Mutating a minibinder against an ESX-1 secretion-associated protein

A lone phenylalanine stands out among the leucines, valines and alanines of a mostly helical site on the target, an ESX-1 secretion-associated protein from Mycobacteriales.

Target sequence: MAPVLKADLDAIRTLATDLTNAANDIRGIDVNRTFAGLLAGLKGSDVAAACETAEIQIEAALNAVAMRVDALAQKNTEAVRTVGITDEQYADSISGLLKL

Starting minibinder: SKKEKKEKEIIEELQQLLEELKKAKDLKEFLAVFIKLAKVFKAAADTPNSKEFHKELAKIAKEILPEFRKVTTKIEKDGATKSLKLFKVLQKQ

Co-folded model of the target and the binder:
């Protein structure tokens, strides 16, 4: 394998590792525990309702983002394995992954 | 009164932290600010407070969600941009 090609493949593998680590960091965020004291102290108020809604939506958004970042990492690993896929095919694969 | 002065100080601190959330450049910086903000919210919940104070707390709580979406969307976009850039370099081989 030519040194330039190996370095480019290593950069993609490094990005995949970094993205996997970012997904794991996102999954490690415990939003429920962070807001728990506020919800208990203000139960029944507009504040508690707003915080409860925000907590649910934030957790859902974090889980969805972590899943998409993890899938992006997997796409980079697959791209290394399939030398020959076109730029357009790879870009379409990534664009489809990031759509909500 | 002492109560009203303390409530104003708490709201001002929360507003300052919310502005810091808006300025966060990455997830690490964002989470550090978010934790500080959540601690102030918890302290506020431990004391009796006025109706106006509750309205201001609710307003600030509602502003947090879009800031989470902004920072996580940035992570996705930056990752995708880097992925496409590196793949194009690989295709030149």
């Amino acid at each position: 394998m030519a040194p330039v090609l190996k370095a480019d493949l290593d950069a993609i593998r490094t990005l995949a590792t970094d993205l996997t680590n970012a997904a794991n960091d996102i999954r490690g965020i415990d939003v429920n525990r962070t807001f728990a004291g506020l919800l208990a102290g203000l139960k029944g108020s507009d504040v508690a309702a707003a915080c409860e809604t925000a907590e649910i939506q934030i957790e859902a958004a974090l889980n969805a983002v972590a899943m998409r970042v993890d899938a992006l990492a997997q796409k980079n690993t697959e791209a290394v394995r399939t030398v020959g896929i076109t730029d357009e095919q790879y870009a379409d694969s990534i664009s489809g992954l990031l759509k909500l | 009164s002492k109560k009203e002065k303390k409530e104003k100080e708490i709201i001002e601190e929360l507003q300052q932290l919310l502005e810091e959330l808006k300025k966060a450049k990455d997830l690490k910086e964002f989470l550090a600010v978010f934790i500080k903000l959540a601690k102030v919210f918890k302290a506020a919940a431990d004391t009796p407070n006025s109706k106006e104070f509750h309205k201001e707390l609710a307003k600030i709580a509602k502003e947090i969600l879009p800031e989470f979406r902004k920072v996580t969307t940035k992570i996705e976009k930056d990752g995708a941009t880097k992925s496409l850039k590196l793949f194009k370099v690989l295709q030149k081989q």

Every structure and binding outcome here is computed, not measured. Each mutant is built on the running best and compared with it, and mutations always refer to the binder. The first running best is the starting design, which has no reliable predicted placement on the target.

1. A61Q puts a longer, polar side chain on binder helix 3, where the alanine has no contacts that can be assigned. Is the prediction a gain, a loss or no change? Essentially no change. The mutant cannot be placed reliably either, so there are no contacts to interpret. The starting design stays.

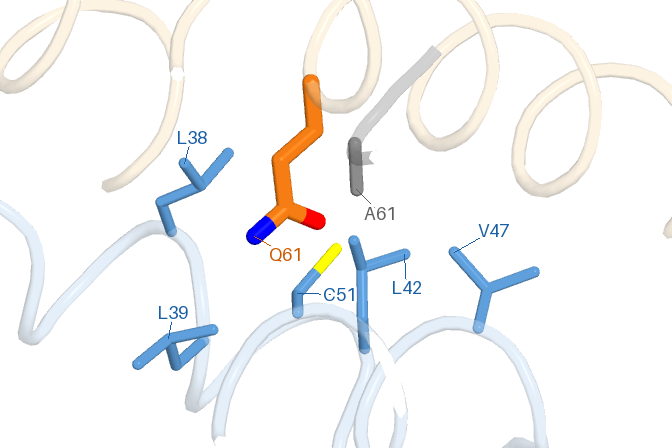
A61Q with target L38, L39, L42, V47 and C51, showing the old side chain in gray, the new one in orange and target residues in blue. In every panel, a dashed line is a polar contact in that particular model; the text goes by what most predictions agree on, which may be fewer bonds.

2. A38G removes a methyl group from helix 2, again with no known contacts. Which word fits its predicted effect: beneficial, detrimental or neutral? Beneficial, by a wide margin. The binder now takes a definite position, with G38 just grazing target T34 and F35. Having no side chain probably lets the helix approach more closely. This mutant becomes the running best.

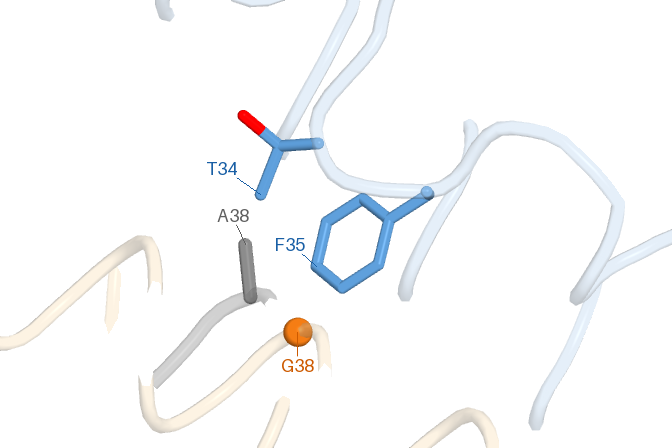
A38G beside target T34 and F35.

3. F34V shrinks a helix 2 residue lying against target V31, T34, F35 and I58, while L84K adds charge where helix 3 meets target Y90, A91 and I94. Is the pair likely to harm binding? Yes, severe harm is predicted. V34 reaches only target T34, and K84 touches target I94 and hydrogen-bonds to S95. Lost hydrophobic packing is a plausible cause, though the mutations cannot be judged separately. Neither is kept.

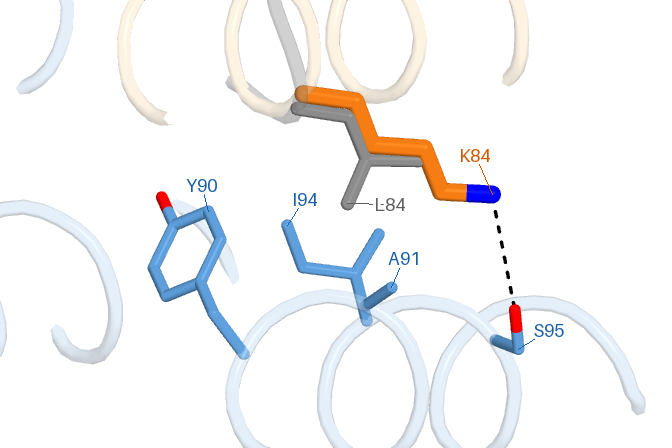
L84K with target Y90, A91, I94 and S95.

4. F34Y adds a hydroxyl to the ring that contacts target V31, T34, F35 and I58. How does predicted binding shift, if at all? It hardly shifts. Tyrosine keeps the same partners, which suggests that the hydroxyl fits but adds little. The running best retains F34.

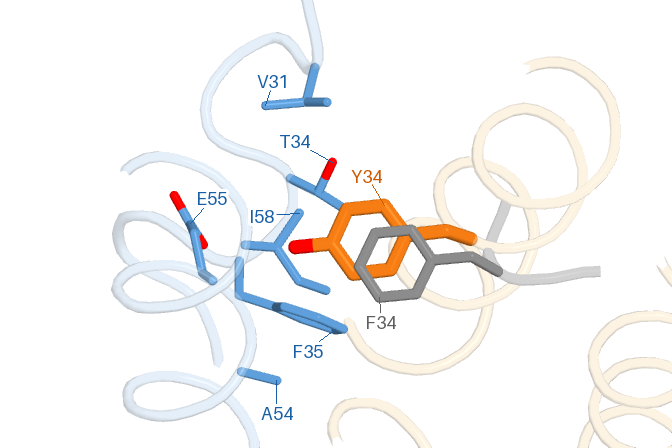
F34Y among target V31, T34, F35 and I58.

5. L27I alters a helix 2 leucine touching target I29 and L62, and L86F enlarges a helix 3 leucine resting on target A11, I12 and L15. Should a gain, a loss or no change be expected? A loss. I27 trades target I29 for I26, while F86 keeps target I12 and L15 but loses A11. Both remain hydrophobic, so shape at one or both positions may be the problem. The pair is dropped.

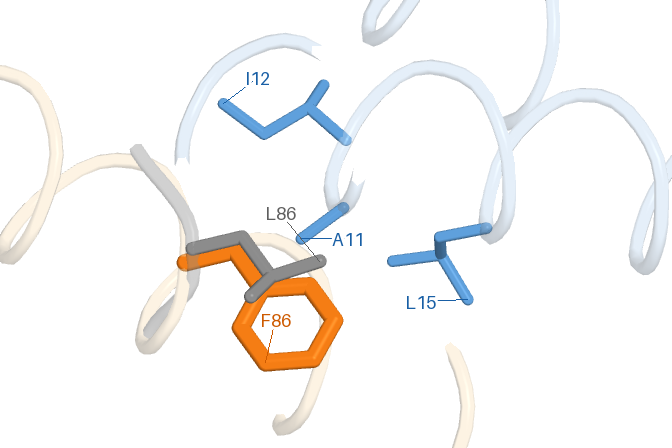
L86F against target A11, I12 and L15.

6. In helix 3, F68Y modifies a ring seated on target I58, A61 and L62, and K88N replaces a lysine lying against target D87. Is the pair predicted to be beneficial, detrimental or neutral? Highly detrimental. The binder no longer has a dependable placement. A hydroxyl among nonpolar side chains could be costly, as could losing a positive charge beside aspartate, but neither is tested alone. Both are discarded.

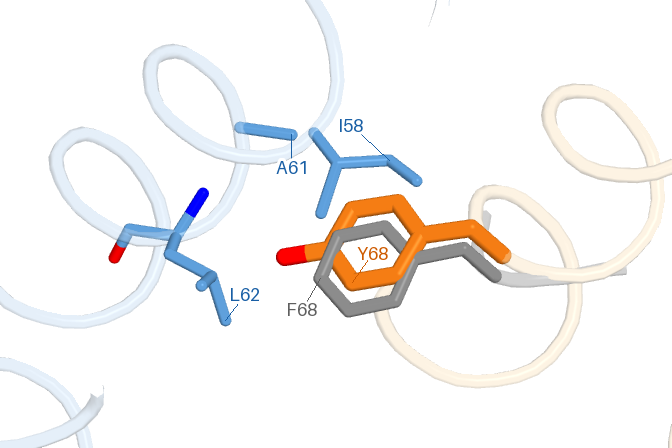
F68Y with target I58, A61 and L62.

7. G79L adds a bulky side chain where helix 3 skims target L19 and L72. Is it likely to hurt binding? Yes, the predicted damage is large. L79 does rest against target L19, but binder K77 loses target L100 and binder L84 loses target Y90. The leucine may wedge apart helices that glycine allows to sit close. G79 stays.

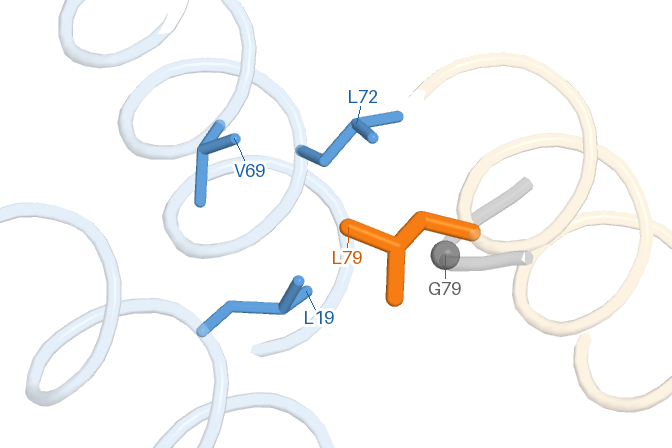
G79L near target L19, V69 and L72.

8. L84W places a large ring system where the helix 3 leucine meets target Y90, A91 and I94. Which way, if any, does modelled binding move? Sharply downward. Tryptophan keeps target Y90 and A91 and reaches D87, but lets go of I94. Being hydrophobic is apparently not enough here, and leucine's size seems to matter. The running best is unchanged.

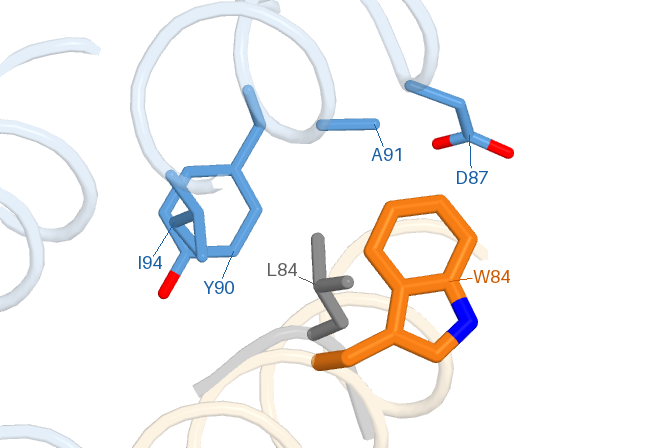
L84W with target D87, Y90, A91 and I94.

9. In helix 3, I64M replaces a residue in faint contact with target I58, and L84N puts a small amide in place of the leucine on target Y90, A91 and I94. Does the prediction show gain, loss or no change? A heavy loss. No trustworthy bound arrangement remains, and the mutant is set aside. The result fits a preference for leucine at position 84, although I64M may share the blame.

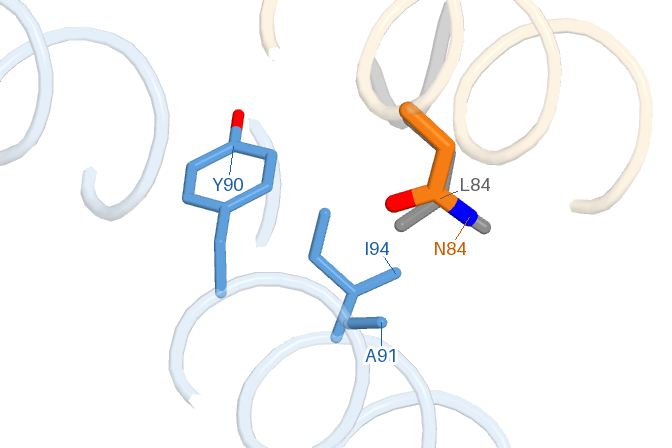
L84N alongside target Y90, A91 and I94.

10. T72M lengthens a helix 3 residue that leans on target V65. Would its computed effect be called beneficial, detrimental or neutral? Roughly neutral. Methionine reaches target L62 as well as V65, while binder H54 loses target V47. These changes may cancel out, and T72 is retained.

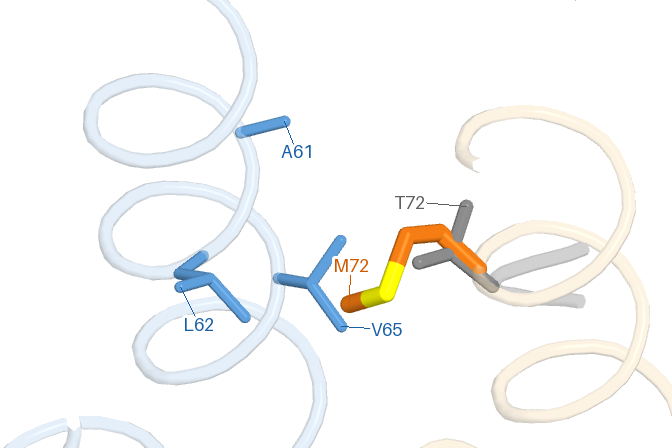
T72M with target A61, L62 and V65.

11. G38F introduces an aromatic ring where helix 2 brushes target T34 and F35. Is harm to binding expected? Yes, a great deal. The binder can no longer be positioned with confidence. Since the same is true with alanine, this spot probably has no room for a side chain. G38 stays.

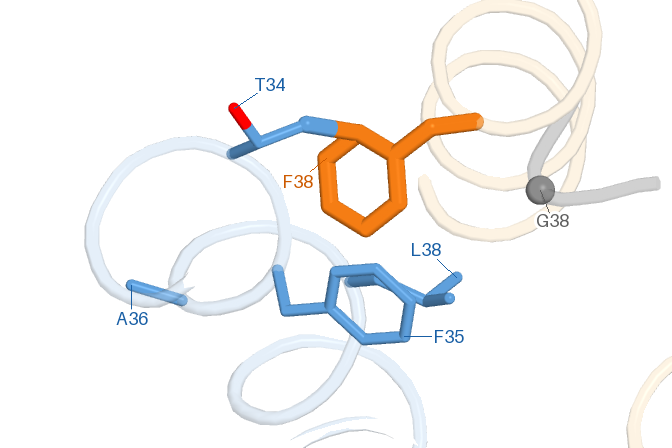
G38F beside target T34, F35, A36 and L38.

12. K42D reverses the charge of a helix 2 residue that lightly contacts target L38, and P48A replaces a loop proline with no lasting target contact. How, if at all, does predicted binding respond? It shifts upward. D42 sits against target G37 and hydrogen-bonds to the backbone of target G37 and L38, while A48 still has no steady partner. A short carboxylate suits backbone amides, which may explain the gain, though a more flexible loop could also contribute. Both mutations enter the running best.

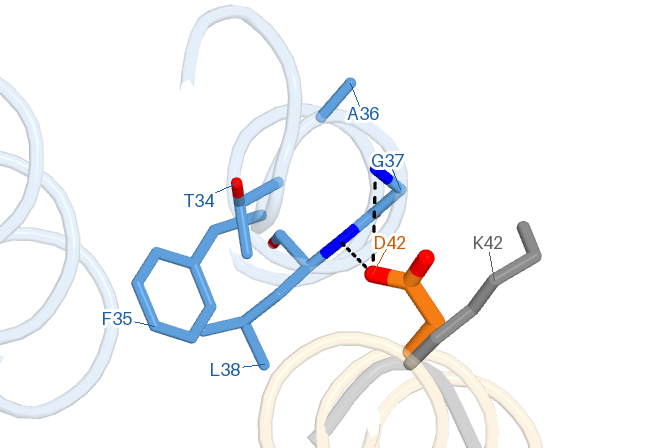
K42D with target T34, F35, A36, G37 and L38.

13. In helix 3, L57D puts a charge in place of the leucine on target V47, and S83A removes the hydroxyl that hydrogen-bonds to target N76. Is the computed result a gain, a loss or no change? A large loss. The mutant has no convincing placement and is dropped. Burying a carboxylate against valine, losing the hydrogen bond, or both could be responsible.

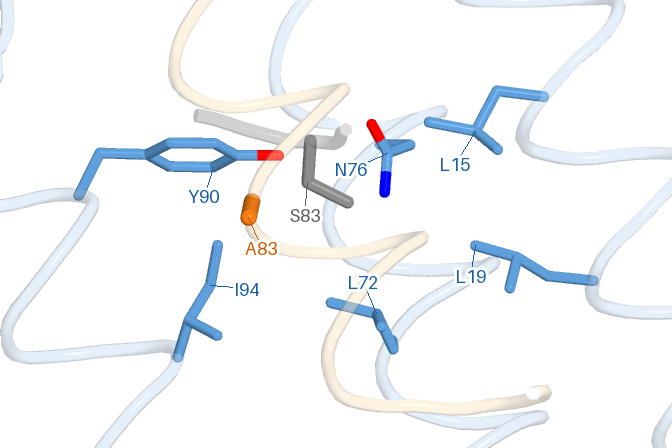
S83A, overlaid on the earlier design's pose, with target L15, L19, L72 and N76.

14. F87L trims a helix 3 residue whose ring spans target A79, I85, D87 and Y90. Which describes the prediction: beneficial, detrimental or neutral? Strongly detrimental. Leucine holds on to target Y90 alone, suggesting that it is too small to cover the surface the ring does. F87 remains.

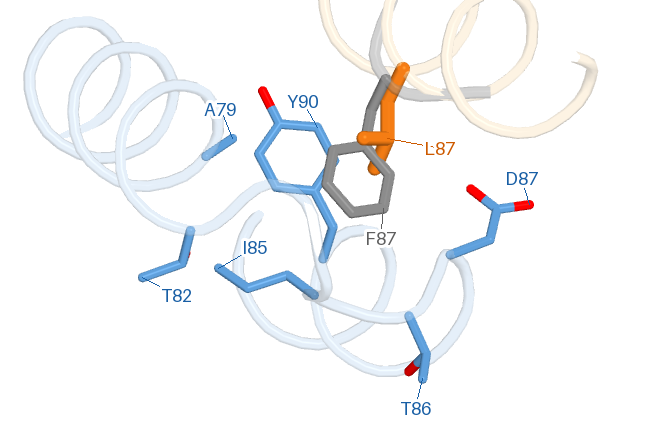
F87L among target A79, I85, D87 and Y90.

15. L27V, F34M and I35T all lie in helix 2, where L27 touches target I26 and L62, F34 contacts target V31, T34, F35 and I58, and I35 grazes target T34. Is the combination likely to be harmful? No, it is predicted to be about neutral. V27 lies on target D25, I26 and I29, M34 touches target T34 and makes a backbone hydrogen bond to it, and T35 has no persistent contact. Opposing effects may be hidden in the total. None is carried forward.

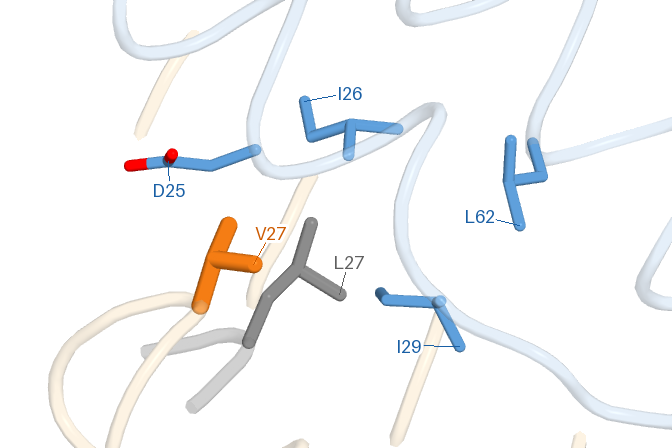
L27V with target D25, I26, I29 and L62.

16. F34M alone swaps the ring on target V31, T34, F35 and I58 for a flexible chain. Does modelled binding shift, and in which direction? It shifts upward. M34 itself touches only target T34, so its own contacts do not explain the gain. Elsewhere some contacts lapse, but binder F41, A48 and H54 pick up target T34, L42 and V47, respectively, so methionine may let the binder settle differently. F34M joins the running best, and the result implies that L27V and I35T together offset it in the previous mutant.

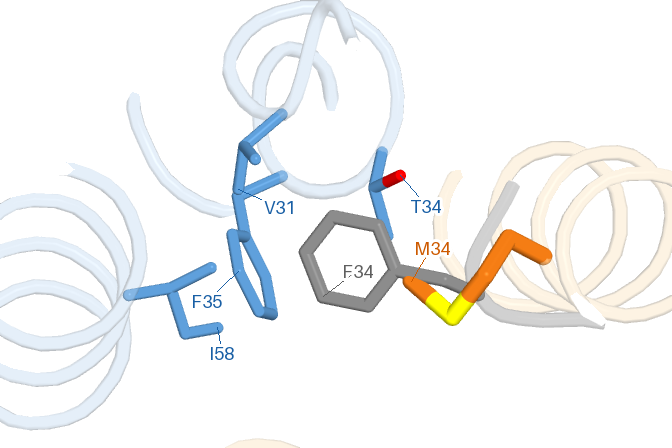
F34M with target V31, T34, F35 and I58.

17. L27P, F30L and L31K alter the early part of helix 2, where L27 and L31 touch target I29 and F30 has no steady partner. Is a gain, a loss or no change predicted? A gain. P27 rests on target A22, D25 and I26, while L30, K31 and M34 all contact target I29. Proline is often tolerated at the start of a helix, and lysine can pack through its long carbon chain, so the group may fit this surface more snugly. No single mutation can be credited, and all three are kept.

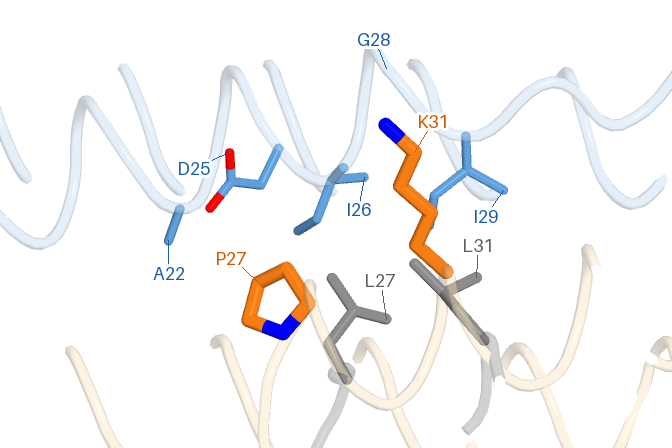
L27P and L31K with target A22, D25, I26, G28 and I29.

The best design overall carries L27P, F30L, L31K, F34M, A38G, K42D and P48A. It has a confidently modelled interface and is predicted to bind far better than the starting design.

Final sequence: SKKEKKEKEIIEELQQLLEELKKAKDPKELKAVMIKLGKVFDAAADTANSKEFHKELAKIAKEILPEFRKVTTKIEKDGATKSLKLFKVLQKQ

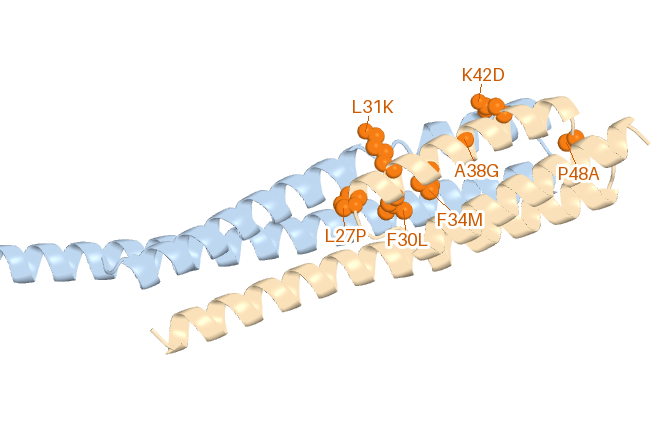
The whole final complex, with the target in pale blue, the binder in pale orange and side chains that differ from the start as orange spheres.

Against this target, the predictions favor a long, largely hydrophobic face formed by helices 2 and 3. On helix 2, the clearest preferences are glycine at 38 and methionine at 34, with binder F41 covering target T34, F35 and L38. Binder P27, L30 and K31 are favored as a group, and D42 and A48 as a pair.

On helix 3, the favored design uses nonpolar side chains: L57 on target V47, I64, L65 and F68 around target I58, L86 and L90 on target I12, and aromatic F87 on target A79. Polar contacts complete the modelled interface, although none is tested alone. Binder K28, D42 and E76 form salt bridges with target D25, R33 and R68, respectively, and binder S83 hydrogen-bonds to target N76.

The predictions argue against bulk at binder positions 38 and 79, against shrinking F87, and against replacing L84, even though that leucine is not among the final contacts. Making L57 or F68 more polar also looks risky, on the weaker evidence of paired mutations.